A glycine, the only residue without a side chain, lay in a strand at the binding site of the target, a DUF5716 family protein from Clostridiaceae. The sequence studied may be a single domain of that protein.

Target: MDGLIIGLDLCDAYTRICCHDREKSWSIPTVICKKKDEEAWYIGEEAYAYTLVGEGIIVDKLIKMVRKDGTATLGGTKYEGLDLLKLFLKKIIKLPMEEFFCEEIKELVITMQKVDTKLMDALMHCADSLGIEREKVHIISHTESFVYYVLSQKKGSLGQSGGRI

The starting design was a helical minibinder of 88 residues: SVAELLRNDPPLRVAIELGRIRFAVRLAEGEPDLVERFEEMLADMSDDETRRFYRSVFAGRLSAAAIDRIVEGVVEEARAARRARRRR

Computed backbone of the complex, before any changes:
């Protein structure tokens, strides 16, 4: 199997992940948990589960934290929002990798509500930490992805010239 | 064609799927039908406003020639839709 083409819709409530030409997608709460007294991390529903039983400390609103240069202190260690976002992304991309038995990412498409220079830089740093070349990362707004969707529903020549760059 | 573009640009096809997923999720959460609202907004826009909107969306993403082609297709489709509704 050639490398995966992964789509990520990043929101502070949920992150949705899909793959090109695959029918499966996931919706994962955008939360991360450090397990008590060890260097073990969990995301989404697992993070909530460990927190519910008192075995971990949860952090949410990771995108907001990155934008505001926020930090969280967990088990005596201070983590930047970017550190936590990297860990979250590292874990979520394993879902399609494990499901489709492929460890290579060919392209990564990320959508989000507002794309600014700070968040763009943060996401490129995340992609670099995942070993993904900058040229293989595409960060677009929710508005742009929505417009692409609407245009794809139309008959005829509307999208004939798109994608040439 | 859109079909040809989609066949040859998998990242664009993924971007489309992300847009679909977001629309479906927001609709399921009780948000207004964004497709309907968007189409209503476009129906009220002049040809020049439509051109400016789509150019701004695709600026820096597509070649100028590709953008012009998409924009003219959208404008022509909007004109055809208005003519069909006013059939008198």
């Amino acid at each position: 199997m050639d490398g995966l083409i992964i789509g990520l819709d990043l929101c502070d409530a949920y992150t949705r992940i899909c793959c090109h030409d695959r029918e499966k997608s996931w919706s994962i709460p955008t939360v991360i948990c450090k397990k008590k007294d060890e260097e073990a991390w969990y995301i989404g529903e697992e993070a909530y589960a460990y927190t519910l039983v008192g075995e971990g400390i949860i952090v949410d609103k990771l995108i907001k934290m990155v934008r505001k240069d926020g930090t969280a202190t967990l088990g005596g260690t201070k983590y930047e929002g970017l550190d936590l976002l990297k860990l979250f992304l590292k874990k979520i991309i394993k879902l399609p990798m494990e499901e489709f038995f492929c460890e290579e990412i060919k392209e990564l498409v990320i959508t989000m509500q507002k794309v600014d220079t700070k968040l763009m830089d943060a996401l490129m740093h995340c992609a670099d930490s995942l070993g993904i070349e900058r040229e293989k990362v595409h960060i677009i707004s929710h508005t742009e992805s929505f417009v692409y969707y609407v245009l794809s529903q139309k008959k005829g020549s509307l999208g004939q010239s798109g994608g040439r760059i | 064609s859109v079909a040809e573009l989609l066949r040859n640009d998998p990242p664009l096809r993924v971007a489309i799927e992300l847009g679909r997923i977001r629309f479906a999720v927001r609709l399921a959460e009780g948000e207004p039908d964004l497709v309907e609202r968007f189409e209503e907004m476009l129906a009220d826009m002049s040809d020049d406003e439509t051109r400016r909107f789509y150019r701004s969306v695709f600026a820096g993403r597509l070649s100028a020639a590709a953008i012009d082609r998409i924009v003219e297709g959208v404008v022509e489709e909007a004109r055809a839709a208005r003519r069909a509704r006013r059939r008198r």

The binder's second helix rested against the target's strands around that glycine, Gly7, while its third and fourth helices met the target helix running from His142 to Ser152. All structures and binding outcomes described here were computed, and none came from an assay. Each step altered the incumbent, the best design up to that point.

## Step 1: P11K

Binder Pro11, in the second helix, packed against target Glu107 and His138. Consider P11K, which tended to leave predicted binding alone. Lysine kept His138 but lost Glu107, while the binder's first helix gained contacts with target Leu151 and Ser152. These shifts may have balanced, and the incumbent stayed.

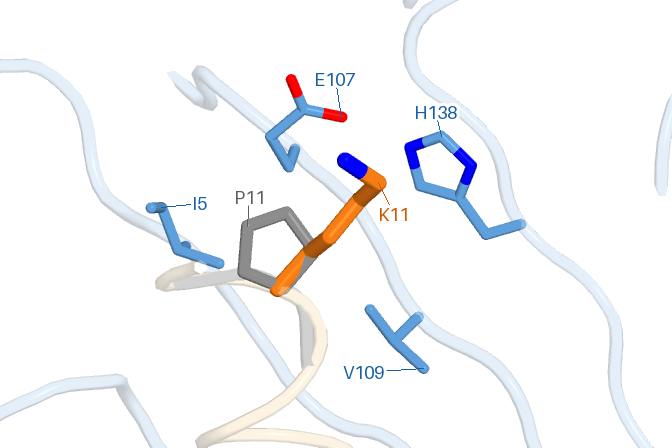
P11K beside target Glu107 and His138, with the old side chain gray, the new one orange and target residues blue. These views use one predicted model apiece and draw its polar contacts as dashes; the text counts only contacts that most of the models share.

## Step 2: L18F/V35E

Binder Leu18 lay on target Gly7, Leu8, Asp9, Cys18, Val109 and Thr111, and binder Val35, in the third helix, touched target Phe146. Against the target, the L18F/V35E variant was predicted to perform far worse than the incumbent. No reliable bound arrangement emerged, and the pair was dropped. A charge beside Phe146 or extra bulk over the strands could have been responsible.

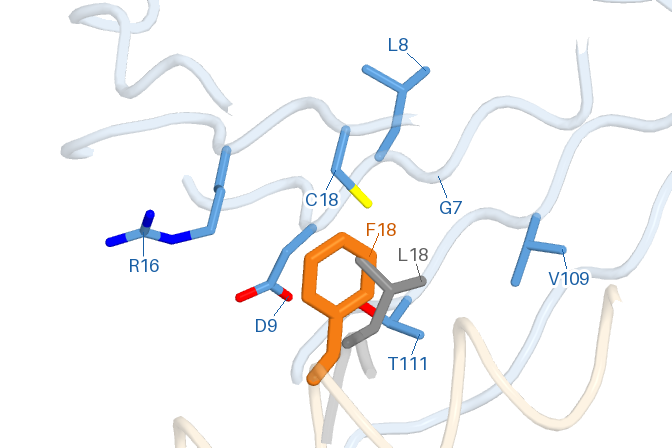
L18F with target Gly7, Leu8, Asp9 and Cys18.

## Step 3: V57Q

Binder Val57, in the fourth helix, packed on target Val147. With V57Q, the modelled association deteriorated sharply. Glutamine lay against target Glu144 instead, suggesting that a longer, polar side chain could not replace the compact hydrophobic contact. It was discarded.

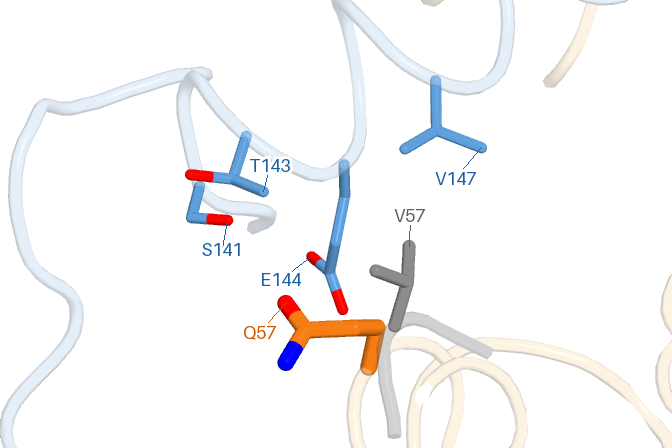
V57Q near target Glu144 and Val147.

## Step 4: P11K/F23H

Binder Pro11 touched target Glu107 and His138, and binder Phe23 touched target Phe146 and Tyr149. Here P11K/F23H raised predicted binding, and the pair became the incumbent. Lys11 kept only His138 and His23 only Tyr149. The first helix gained contacts with target Tyr148, Leu151 and Ser152, although binder Leu18 and Ile21 lost some packing. Since P11K alone had been neutral, the gain probably required F23H, by itself or together with the lysine.

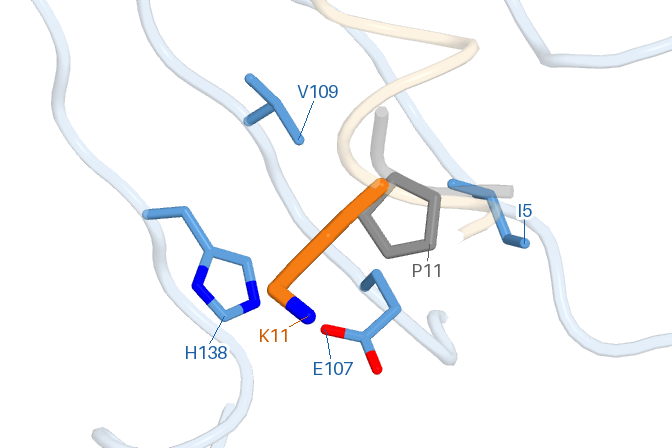
P11K, one of the paired replacements, near target Glu107 and His138.

## Step 5: L18F

Binder Leu18 now touched target Gly7, Leu8, Cys18 and Thr111. Once L18F was made, the binder was expected to grip the target more tightly than the incumbent did, and the replacement was kept. The ring preserved those contacts and reached Asp9 and Arg16, while binder Ala15 settled against target Ile140 and Ser145. The space over the glycine probably suited a broad, flat side chain. This cast suspicion on V35E in step 2, although the background had also changed.

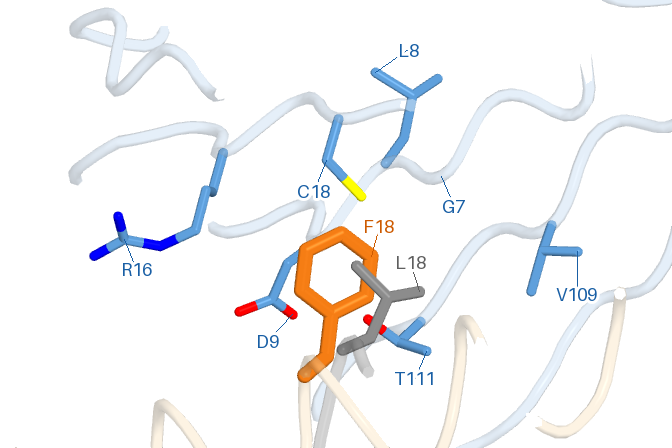
L18F among target Gly7, Leu8, Asp9, Arg16, Cys18 and Thr111.

## Step 6: F18S

Binder Phe18 covered the target strands around Gly7 and Cys18. Against the incumbent, F18S was predicted to leave a far poorer binder. Serine only grazed that surface, and binder Ala15 lost target Ile140 and Ser145. A small polar side chain apparently left the space unfilled, so phenylalanine remained.

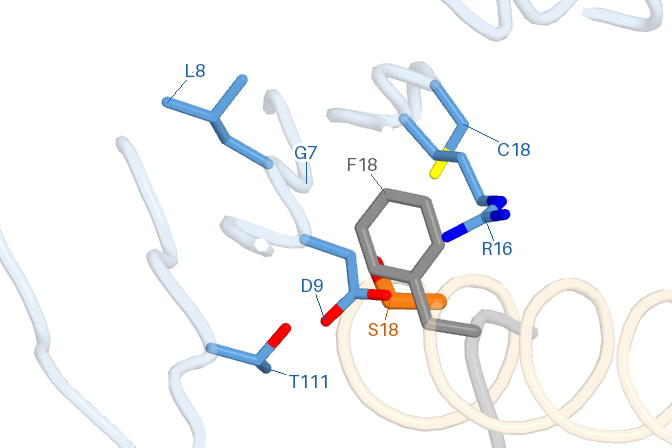
F18S over target Gly7, Leu8, Asp9, Cys18 and Thr111.

## Step 7: G73A

Binder Gly73, in the fifth helix, had no lasting contact with the target. Consider G73A, which improved predicted binding and was carried forward. Alanine merely brushed target Leu158, and a salt bridge appeared between binder Arg13 and target Asp21. Alanine favors helices more than glycine does, so a steadier scaffold may have mattered more than the faint new contact.

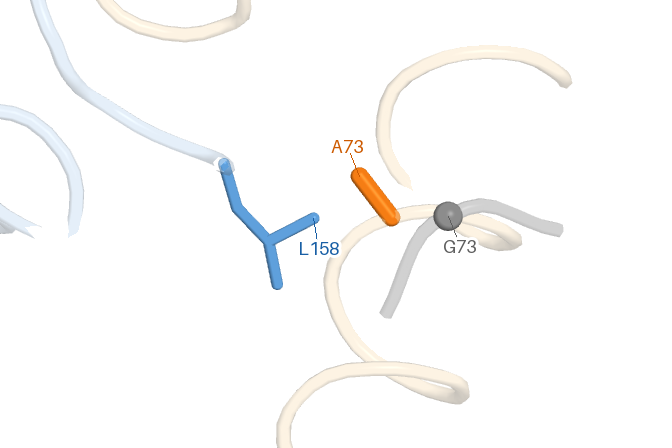
G73A near target Leu158, with the old binder laid onto the new pose.

## Step 8: K11L

Binder Lys11 packed on target His138. Against the target, the K11L variant performed on par with the incumbent in the prediction. Leucine added Glu107 and Val109, but neighboring binder Pro10 lost target Ile5. The extra hydrophobic packing brought no evident net benefit, and lysine stayed.

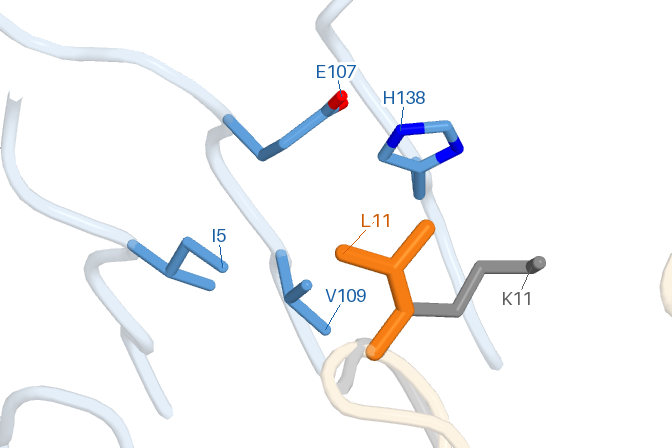
K11L with target Ile5, Glu107, Val109 and His138.

## Step 9: E4K

Binder Glu4, in the first helix, made no persistent target contact. With E4K, the computed association seemed to hold. Lysine also stayed clear of the target, which probably explained why reversing the charge mattered so little. Binder Arg22 gained a hydrogen bond to target Ser145, but the incumbent stood.

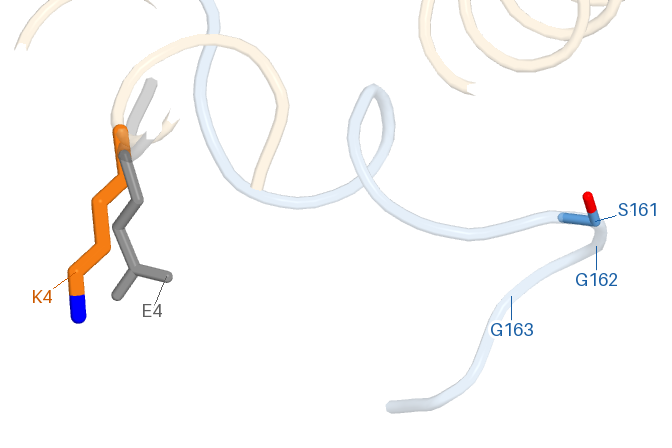
E4K with target Ser161, Gly162 and Gly163.

## Step 10: S1R

Binder Ser1 lightly touched target Leu158, Gly159 and Gly163. Here S1R kept predicted binding steady. Arginine found no stable partner, suggesting that these glancing loop contacts had contributed little. Serine was retained.

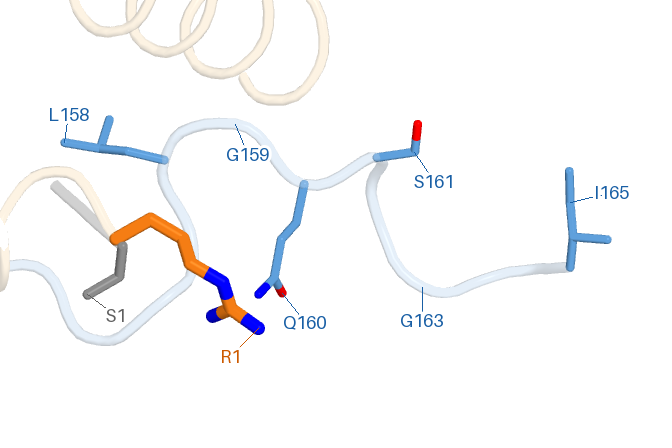
S1R near target Leu158, Gly159 and Gly163.

## Step 11: E4N

Binder Glu4 still lacked a target partner. Once E4N was made, the modelled binder gripped about as tightly as the incumbent. The neutral amide found no partner either, and it was not adopted.

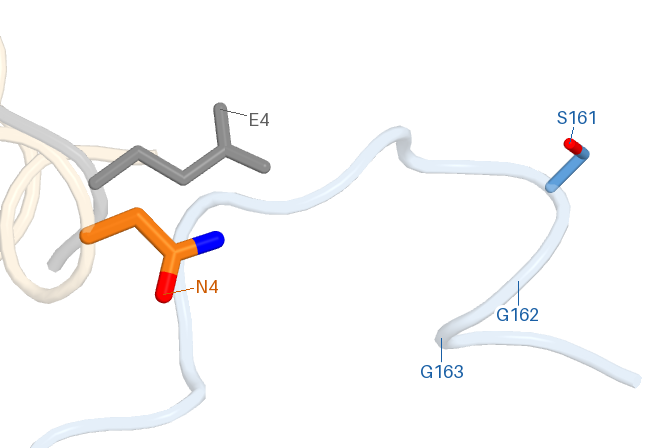
E4N with target Ser161, Gly162 and Gly163.

## Step 12: E4I

The same unengaged binder glutamate was next exchanged for a hydrophobic residue. Against the incumbent, E4I was predicted to leave binding essentially unchanged. Isoleucine likewise made no lasting contact, so the position appeared to lie outside the interface. Glu4 stayed.

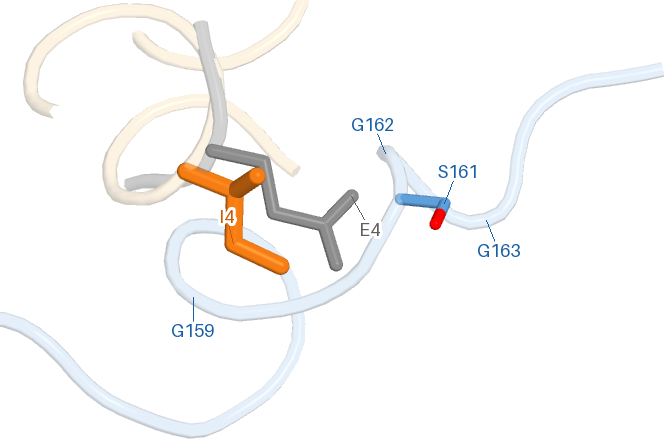
E4I with target Gly159, Ser161, Gly162 and Gly163.

## Step 13: Y54F

Binder Tyr54, in the fourth helix, packed on target Val147 and Leu151. Consider Y54F, which worsened predicted binding. Phenylalanine kept Val147 but lost Leu151, and binder Phe53 and Val57 both slipped off Val147. Despite new contacts elsewhere, removing the hydroxyl seemed to unsettle this hydrophobic cluster, and tyrosine was kept.

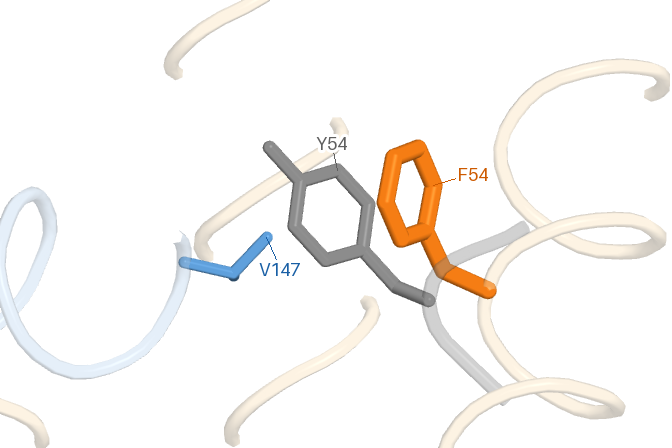
Y54F beside target Val147, with the old binder laid onto the new pose.

## Step 14: F18Y/E39H

Binder Phe18 lay over the target strands, and binder Glu39, in the third helix, formed a salt bridge with target Lys154. With F18Y/E39H, the predicted association deteriorated. Tyrosine hydrogen-bonded to the backbone of target Gly7, Arg16 and Cys18 but lost Thr111. Histidine gave up the salt bridge and only skimmed target Val150 and Leu158. Either burying a hydroxyl or losing the charge pair could have been costly, and neither replacement was kept.

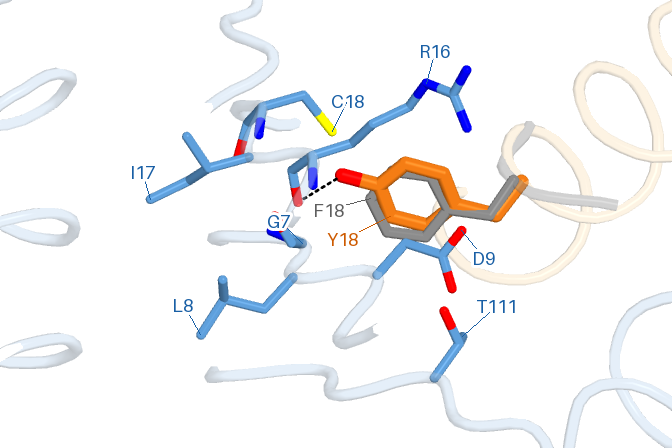
F18Y among target Gly7, Arg16, Cys18 and Thr111.

## Step 15: R22N

Binder Arg22 formed a salt bridge with target Asp9 and both packed on and hydrogen-bonded to target His142. Here R22N kept computed binding steady. Asparagine hydrogen-bonded to Asp9, but the His142 contacts disappeared, as did bonds from the backbone of binder Ala15 and Gly19 to target Ser145. Removing a positive charge near target Arg16 may have offset these losses. The incumbent was unchanged.

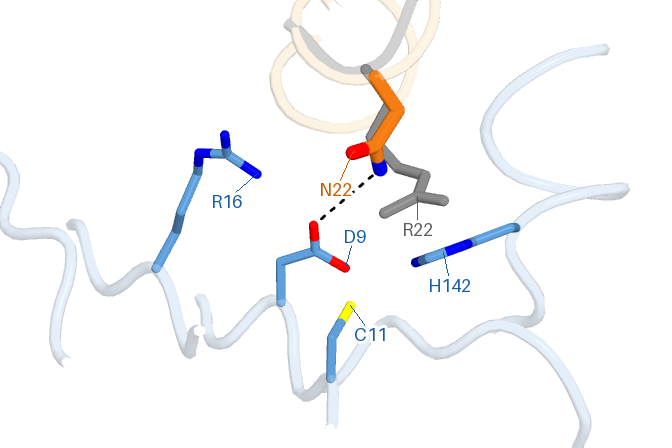
R22N with target Asp9, Arg16 and His142.

## Step 16: I21L

Binder Ile21 packed against target Arg16. Once I21L was made, the binder was expected to hold the target about as tightly as before. Leucine made only faint contact with Arg16, implying that this packing counted for little. Isoleucine remained.

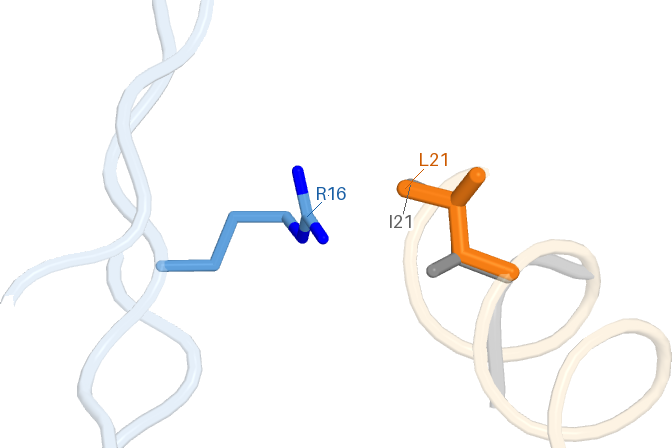
I21L beside target Arg16.

## Step 17: V2A

Binder Val2, in the first helix, grazed target Leu151 and Leu158. Against the incumbent, V2A was predicted to leave a poorer binder, and it was rejected. Alanine made no steady contact, and the distant salt bridge from binder Arg13 to target Asp21 vanished. The light contacts of the valine did not fully explain the decline.

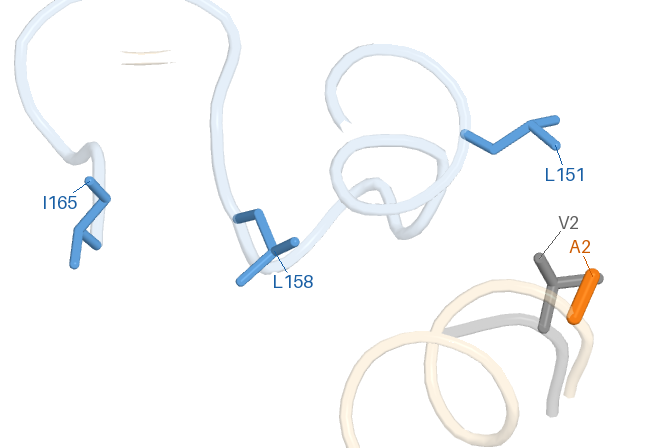
V2A near target Leu151, Leu158 and Ile165.

## The final design

The best design came from step 7 and carried P11K/L18F/F23H/G73A. It was predicted to bind far better than the starting design, with a confidently modelled interface.

Final sequence: SVAELLRNDPKLRVAIEFGRIRHAVRLAEGEPDLVERFEEMLADMSDDETRRFYRSVFAGRLSAAAIDRIVEAVVEEARAARRARRRR

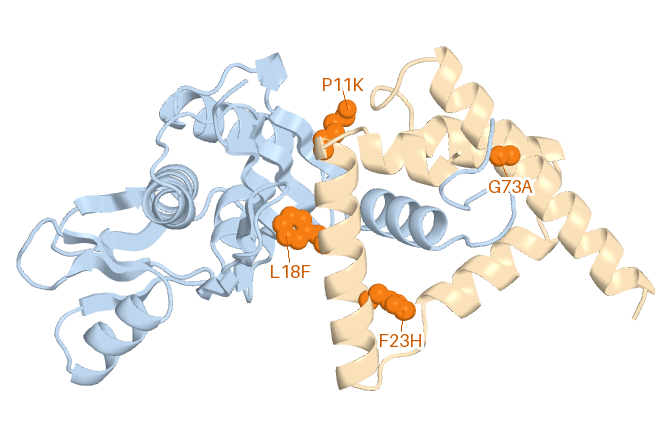
The final complex, with the target pale blue, the binder pale orange and side chains that differ from the start as orange spheres.

The predictions favored a binder that covered two target surfaces. Over the strands around Gly7, binder position 18 did best with phenylalanine, whereas leucine was less effective and serine very poor. Along the target helix, Phe146, Val147, Tyr148 and Leu151 were met by hydrophobic and aromatic side chains, notably binder Val35, Phe38, Tyr54, Val57 and Phe58. Position 57 favored compact valine over glutamine, and position 54 favored tyrosine over phenylalanine.

Around this core, the predictions favored alanine at binder position 73, valine at position 2, and histidine at position 23 in company with Lys11. Positions 1, 4, 11, 21 and 22 tolerated the alternatives tried. The changes to avoid were shrinking position 18, putting a long polar side chain at 57 and removing the hydroxyl at 54. Glutamate beside target Phe146 and loss of the salt bridge to target Lys154 also warranted caution, although each was tried only alongside another replacement.